Questions about a minibinder for a DUF1508 protein

A phenylalanine on a loop is the landmark of this site on a DUF1508 domain-containing protein from Actinomycetes, where the target's helices and strands meet. The binder is a helical miniprotein of 90 residues. All structures and binding effects described here are computed, not measured.

Target sequence: MFNFKVTPDGQGSYVVSAGTRDILIWEKTAKNRSVSNLMEAFTMQDAYSLAHAASKRQGLFTGSLSDFESQCDMEIVAEDEPDPTNPDR

Starting binder: SNEEDEEEEEAIREIIRRLYRSALRRIRAIINLFREGRISREEFYRRIRREIRRFRRNTKDYAIRYRKLRSMIQLYKLVFEIILIILAHQ

Folding the sequences together gives this model.
Amino acid sequence: MFNFKVTPDGQGSYVVSAGTRDILIWEKTAKNRSVSNLMEAFTMQDAYSLAHAASKRQGLFTGSLSDFESQCDMEIVAEDEPDPTNPDR
Amino acid sequence: SNEEDEEEEEAIREIIRRLYRSALRRIRAIINLFREGRISREEFYRRIRREIRRFRRNTKDYAIRYRKLRSMIQLYKLVFEIILIILAHQ
């Protein structure tokens, strides 16, 4: 399971999970989201678009992808790595 | 110093890229077996999950020690999970 930790400007963070439905819909909403293209050219911008889609479907964010990119910081949090503060060790 | 950290960081970034390319080669082989019907959907899932765990294990200390590299590592892990979900549900 994939989690995105999203911090909207001036607000507390929320966590959104990109489930199977979110990923399959996301795959179909743009060309060049094939498995081959993912292996060659997956970027943080792609990750933002997935987090945005999951956030919108789950009622955690209202607005366009452009709004999300300009208003939110986003971290990818793997299921088995939920704590983003590890650099403080 | 910041200069030593940046030089070390770039070297570690290349190590992570090499680990990622190696994991992708193994994942491509697993995908081929699955598309050829030689392994089940459940076995495909298990083998990709094993590759994700291997990559996590091999990069864990780098993600802890170098916060700037954590995003790169997590992005690569996300690619593996997306591939798994797309192919396991087709």

The binder lays its third helix across the site, including that phenylalanine, target Phe42. Its first helix touches target Met39, and its second reaches target Asp80. Substitutions are always in the binder, and each mutant is compared with the parent sequence, meaning the best design so far.

What impact does Arg17→Asp have on binding strength? Prediction: It is essentially unaffected. Neither side chain at this first-helix position keeps in contact with the target, which probably explains why even a charge reversal is tolerated.

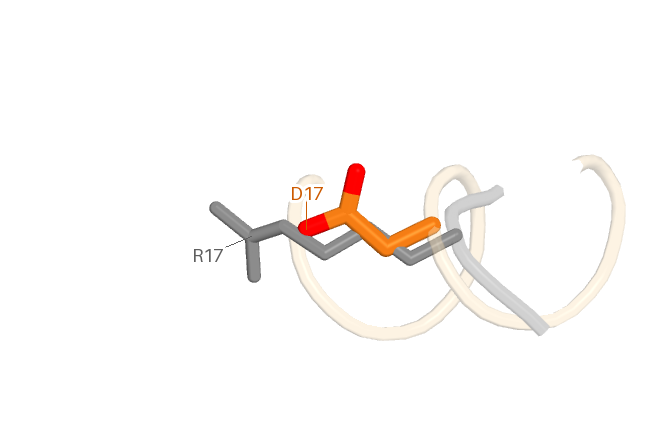
Arg17→Asp, with no target residue near enough to draw; close-ups show the old side chain in gray, the new one in orange and target residues in blue. Each close-up shows one of several predicted models, with close polar atoms joined by dashes; the text goes by what most predictions agree on, which may be fewer bonds.

How does Arg38→Lys affect complex formation? Prediction: It stays about the same. The substitution keeps a positive charge in a binder loop that does not engage the target. The parent sequence is retained.

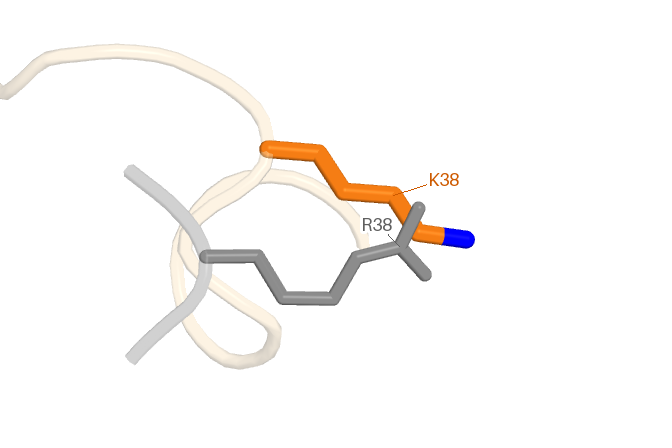
Arg38→Lys, with no target residue close enough to show.

Does the mutant with Arg70→Tyr and Ile82→Gln enhance binding? Prediction: No, it greatly reduces binding. Both sit in the third helix. Tyr70 only grazes target Ile76, Val77 and Ala78, where arginine had no regular partner. Ile82 lay against target Ile23 and Phe42, whereas Gln82 meets Leu38 and Phe42. Burying a polar amide among these hydrophobic groups is the likely cost, though neither substitution is tested alone.

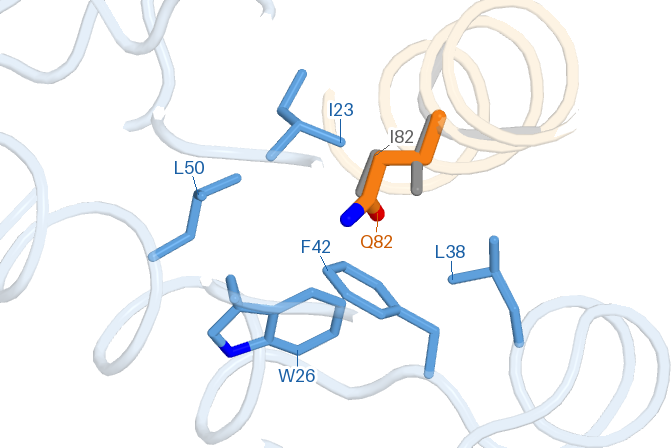
Ile82→Gln beside target Ile23, Trp26, Leu38, Phe42 and Leu50.

What does Ile86→Pro do to binding strength? Prediction: It decreases sharply, and the binder can no longer be placed reliably. Ile86 rests against target Glu27 and Val35. Proline offers less hydrophobic reach and cannot donate a backbone hydrogen bond, so it probably both removes packing and distorts the end of the third helix.

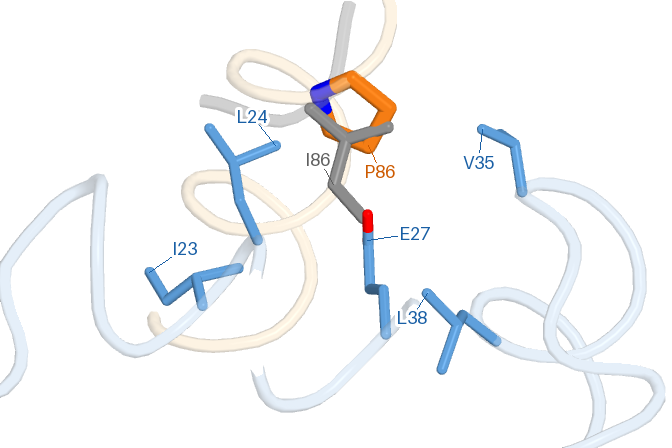
Ile86→Pro with target Ile23, Leu24, Glu27, Val35 and Leu38.

What outcome do Ile31→Phe, Leu78→Gln, Glu81→Phe and Ile85→Glu have for complex formation? Prediction: It is strongly disfavoured, with no dependable bound arrangement. In the parent sequence, Ile31 touches target Met39 and Glu81 touches target Phe2. Leu78 nestles among target Phe2, Phe4, Phe42, Ala47 and Ile76, while Ile85 covers target Thr20 and Ile23. Polar groups at 78 and 85 plausibly spoil this packing, but the new phenylalanines could also contribute.

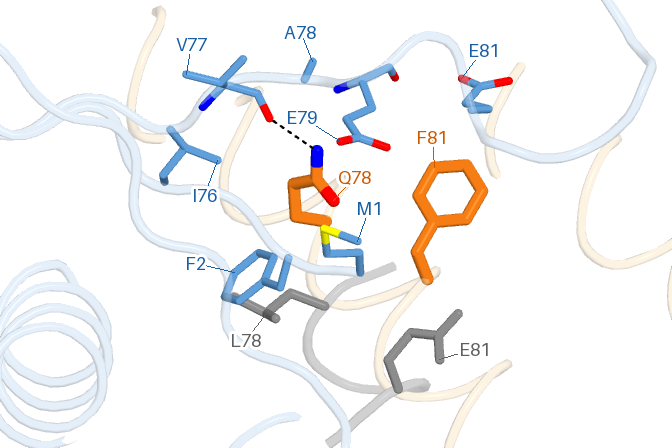
Leu78→Gln and Glu81→Phe near target residues including Phe2, Ile76 and Glu81.

Do Val79→Tyr and Glu81→Ile improve binding? Prediction: No, binding is much weaker. Tyr79 keeps valine's contact with target Phe42 and hydrogen bonds to the backbone of target Leu38 and Met39, while Ile81 still touches target Phe2. However, the binder moves, and its Ile83 loses target Met39. The tyrosine ring may be too bulky here, although its effect cannot be separated from that of Ile81.

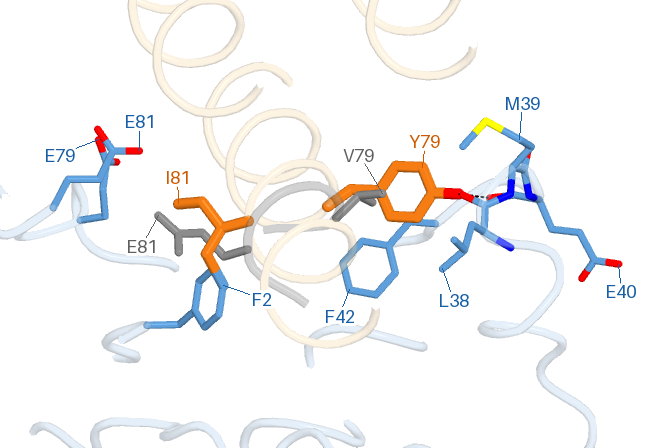
Val79→Tyr and Glu81→Ile with target residues including Phe2, Leu38, Met39 and Phe42.

How does binding strength respond to Arg67→Lys? Prediction: It hardly changes. Both positively charged side chains at this third-helix position lack a lasting target partner.

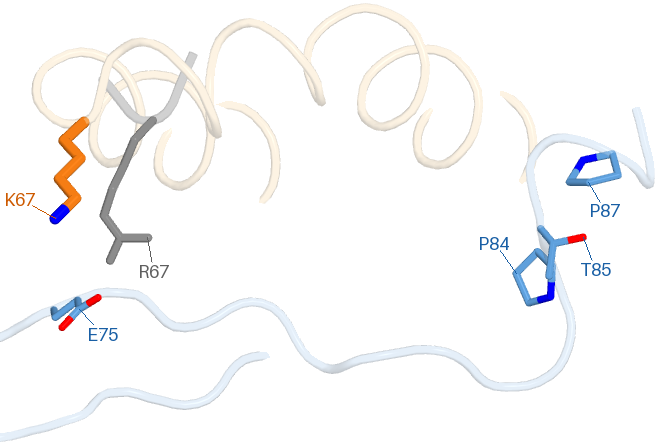
Arg67→Lys near target Glu75, Pro84, Thr85 and Pro87.

What does Ile64→Tyr mean for complex formation? Prediction: It is largely unaffected. This second-helix position makes no persistent target contact before or after, so the aromatic ring apparently finds nothing to hold.

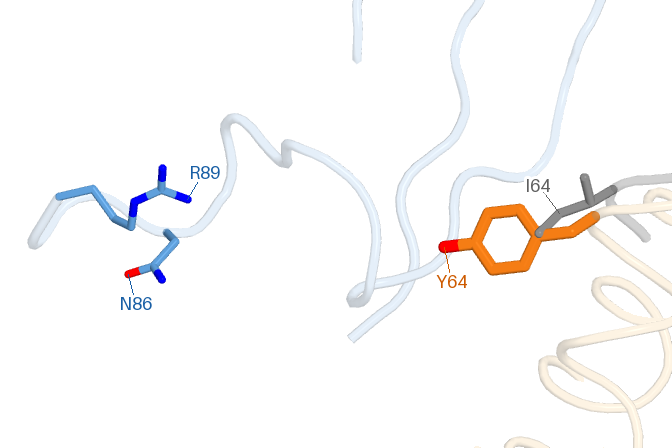
Ile64→Tyr near target Asn86 and Arg89.

Does Ile64→Leu enhance binding? Prediction: No, binding is about unaltered. Leucine also stays clear of the target. Contacts appear elsewhere, including a salt bridge from binder Arg70 to target Glu81, without a net benefit. The starting design remains the parent sequence.

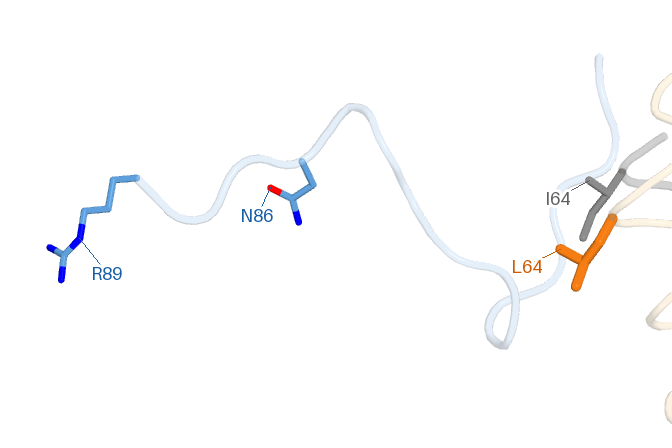
Ile64→Leu near target Asn86 and Arg89.

What impact do Leu24→Tyr, Arg56→Glu, Ile64→Val and Leu78→Ile have on binding strength? Prediction: It falls steeply. Tyr24 keeps the contact with target Met39 and adds a hydrogen bond to target Glu40, while position 64 stays uninvolved. Glu56 loses arginine's salt bridge to target Asp80 and puts a negative charge near an acidic stretch. Ile78, branched closer to the backbone than leucine, no longer reaches target Phe4 or Ala47. Either loss could matter.

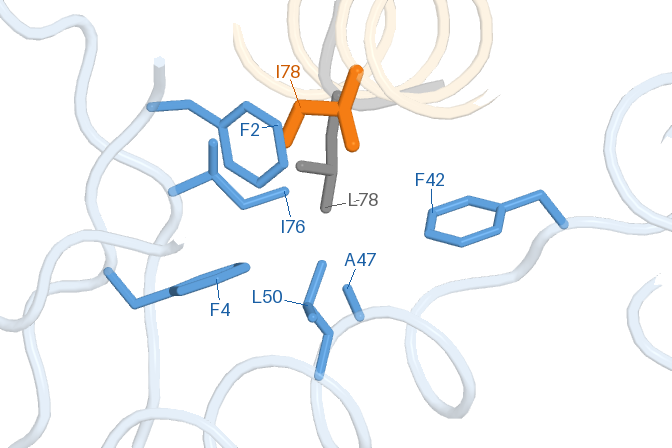
Leu78→Ile among target Phe2, Phe4, Phe42, Ala47, Leu50 and Ile76.

How do Tyr20→Lys, Ser22→Ala, Gln74→Ala and Lys77→Leu affect complex formation? Prediction: It is favoured, and this mutant becomes the parent sequence. In the first helix, Lys20 gives up tyrosine's faint contact with target Leu38 and Met39, and position 22 remains outside the interface. In the third, Ala74 still touches target Ile76, and Leu77 settles against target Phe2, which lysine only brushed. Better hydrophobic cover and alanine's preference for helices may both help, but the gain belongs to the whole set.

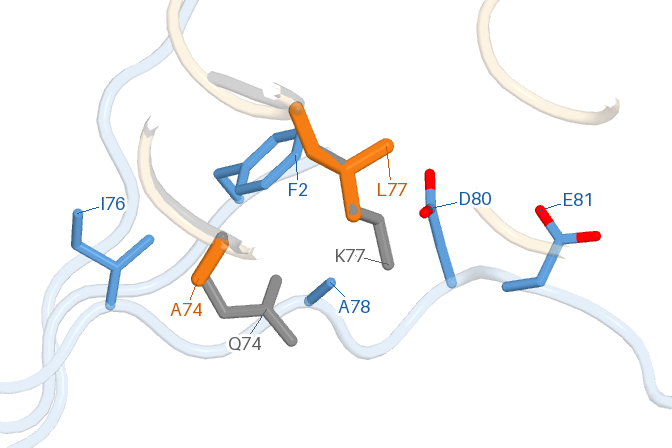
Gln74→Ala and Lys77→Leu with target Phe2, Ile76, Ala78, Asp80 and Glu81.

Does Arg49→Lys strengthen binding? Prediction: No, binding is much the same. This second-helix position keeps its charge and has no regular target contact with either residue. The substitution is not carried forward.

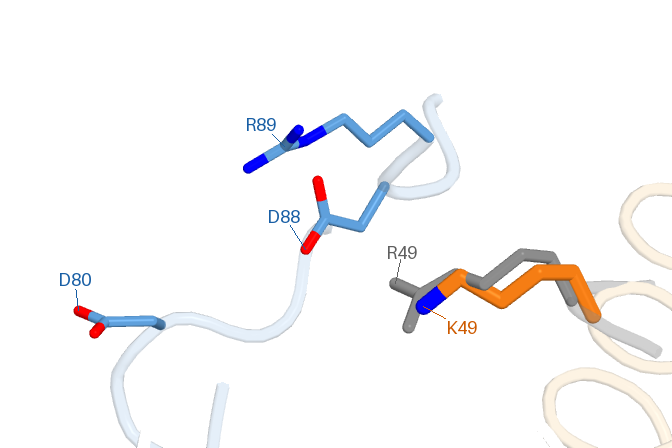
Arg49→Lys near target Asp80, Asp88 and Arg89.

What happens to binding strength with Leu75→Tyr, Leu78→Lys, Val79→Ile and Ile82→Val? Prediction: It decreases greatly, and the binder's placement becomes uncertain. All of these third-helix positions touch target Phe42 in the parent sequence, so the mutant reshapes the heart of the interface. Lysine's charge among target Phe2, Phe4 and Phe42 is a likely problem, though no single substitution can be blamed.

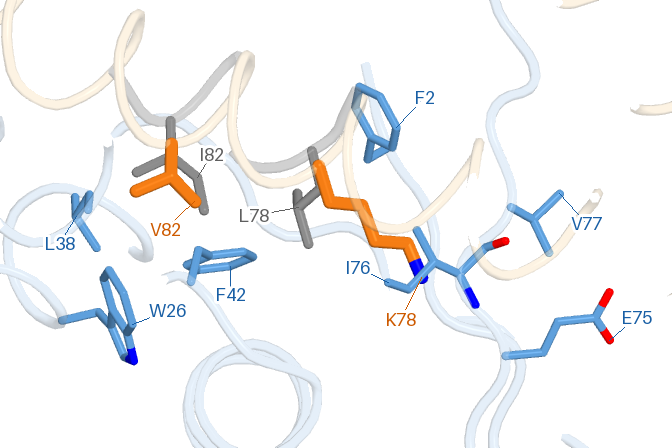
Leu78→Lys and Ile82→Val, laid onto the earlier design's pose, with target residues including Phe2, Trp26, Leu38, Phe42 and Ile76.

What outcome follows for complex formation from Arg56→Lys, Ala74→Glu, Leu75→Ala and Ile85→Val? Prediction: It is heavily disfavoured. Lys56 loses the salt bridge that arginine makes with target Glu81 in this parent. Ala75 scarcely reaches target Phe42 and Ile76, which leucine covered along with Thr43. Glu74 still meets target Ile76, and Val85 keeps target Thr20 and Ile23 while adding Leu24. The gap at 75 and the missing salt bridge are the most plausible causes.

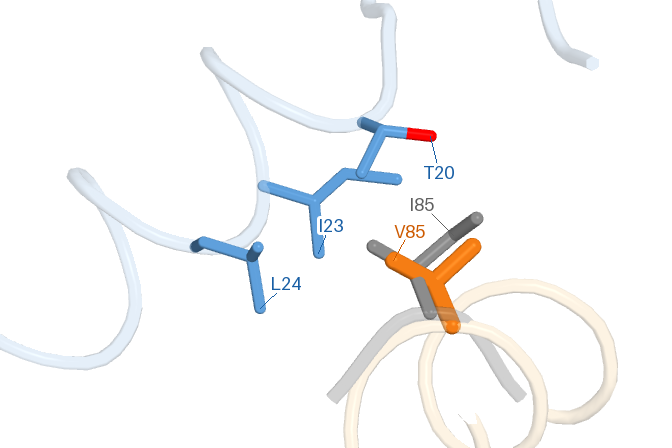
Ile85→Val with target Thr20, Ile23 and Leu24.

Does Val79→Leu enhance binding? Prediction: Yes, and the mutant becomes the parent sequence. Leucine touches target Leu38 and Phe42, as valine did. Nearby, binder Leu75 gains target Met44 and binder Leu78 gains target Ala47, although the salt bridge from binder Arg28 to target Glu40 disappears. Leucine suits a helix better than valine and may fill this space more snugly, without the bulk of the tyrosine tried earlier.

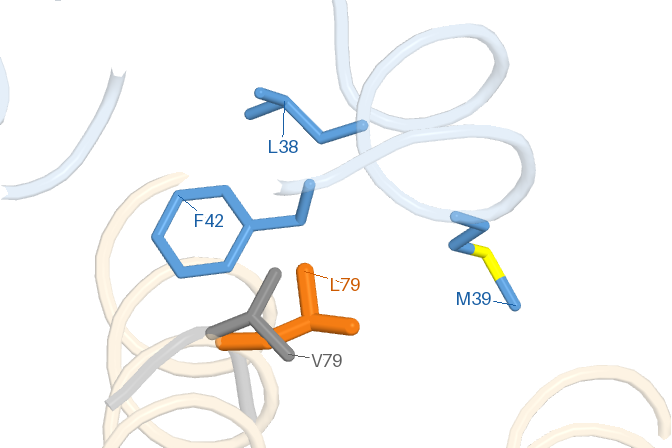
Val79→Leu against target Leu38, Met39 and Phe42.

What impact does Arg28→Gln have on binding strength? Prediction: It is about unchanged, so arginine stays. Both side chains lean from the first helix onto target Met39, suggesting that this contact does not need a charge.

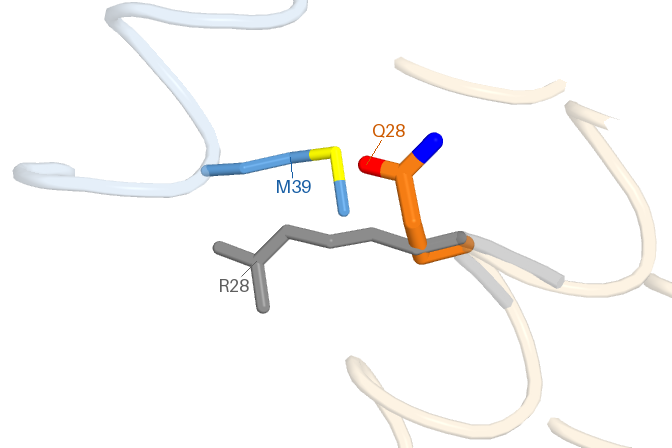
Arg28→Gln beside target Met39.

How do Ser71→Gln and Leu87→Val affect complex formation? Prediction: It is favoured, and both substitutions enter the parent sequence. Ser71 only skimmed target Met44, whereas the longer Gln71 lies along target Glu75 and Ile76 and hydrogen bonds to the Ile76 backbone. Val87 keeps leucine's contact with target Val35. The new bond to the target strand is an appealing explanation, but the pair is only tested together.

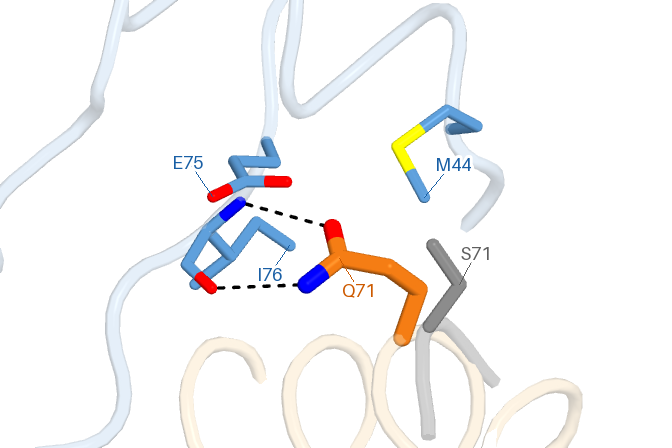
Ser71→Gln with target Met44, Glu75 and Ile76.

Does the mutant with Ile27→Ala, Ile82→Val, Ile85→Leu and His89→Phe enhance binding? Prediction: No, it reduces binding. Val82 keeps target Ile23 but loses Trp26, Phe42 and Leu50. Leu85 only brushes target Thr20, Ile23 and Leu24, where isoleucine sat closely. Position 27 remains marginal to target Met39, and Phe89 has the same partners as histidine, target Thr20 and Leu24. Looser packing at 82 and 85 probably accounts for the decline.

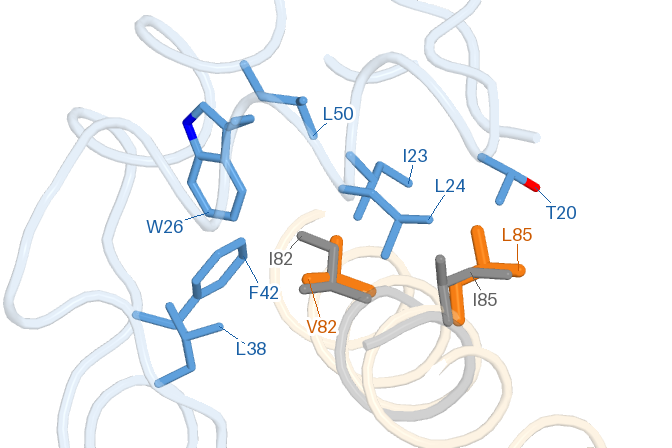
Ile82→Val and Ile85→Leu with target Thr20, Ile23, Leu24, Trp26, Leu38, Phe42 and Leu50.

The best design overall carries Tyr20→Lys, Ser22→Ala, Ser71→Gln, Gln74→Ala, Lys77→Leu, Val79→Leu and Leu87→Val. It is predicted to bind far better than the starting design, and its interface is modelled with confidence.

Final binder: SNEEDEEEEEAIREIIRRLKRAALRRIRAIINLFREGRISREEFYRRIRREIRRFRRNTKDYAIRYRKLRQMIALYLLLFEIILIIVAHQ

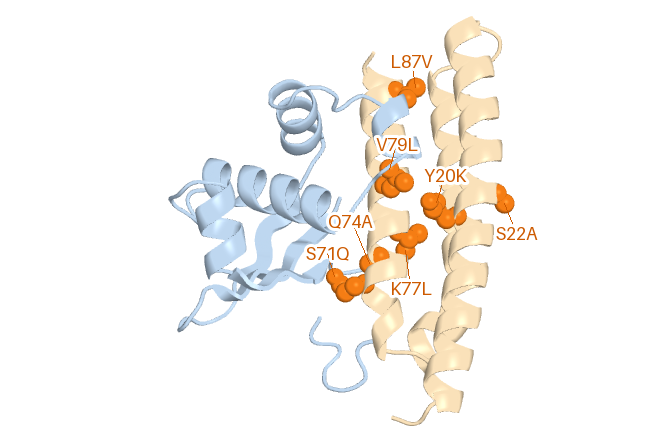
The final complex, with the target in pale blue, the binder in pale orange and side chains that differ from the start as orange spheres.

What does this target want from a binder? The predictions favor a continuous helix with closely fitted aliphatic side chains around target Phe42. Binder Leu75, Leu78, Leu79 and Ile82 form that core, with Leu78 also reaching target Phe2 and Phe4, and Ile82 reaching target Ile23, Trp26 and Leu50. Binder Ile85 and Ile86 extend the hydrophobic face to target Ile23 and Val35, while binder Leu24 and Ile83 cover target Met39.

At the rim, the predictions favor arginine at binder position 56 facing target Asp80 and Glu81, a glutamine at 71 long enough to reach the backbone of target Ile76, and alanine at 74 with leucine at 77. These preferences come from combined substitutions. The changes tried at binder positions 17, 28, 38, 49, 64 and 67 make little predicted difference.

The clearest thing to avoid is proline at binder position 86. Grouped substitutions also argue against polar or charged residues at 78, 82 and 85, smaller side chains at 75 and 82, and tyrosine at 75 or 79. Even swapping leucine and isoleucine deserves care, and a new hydrogen bond is no guarantee of better predicted binding when the hydrophobic fit suffers.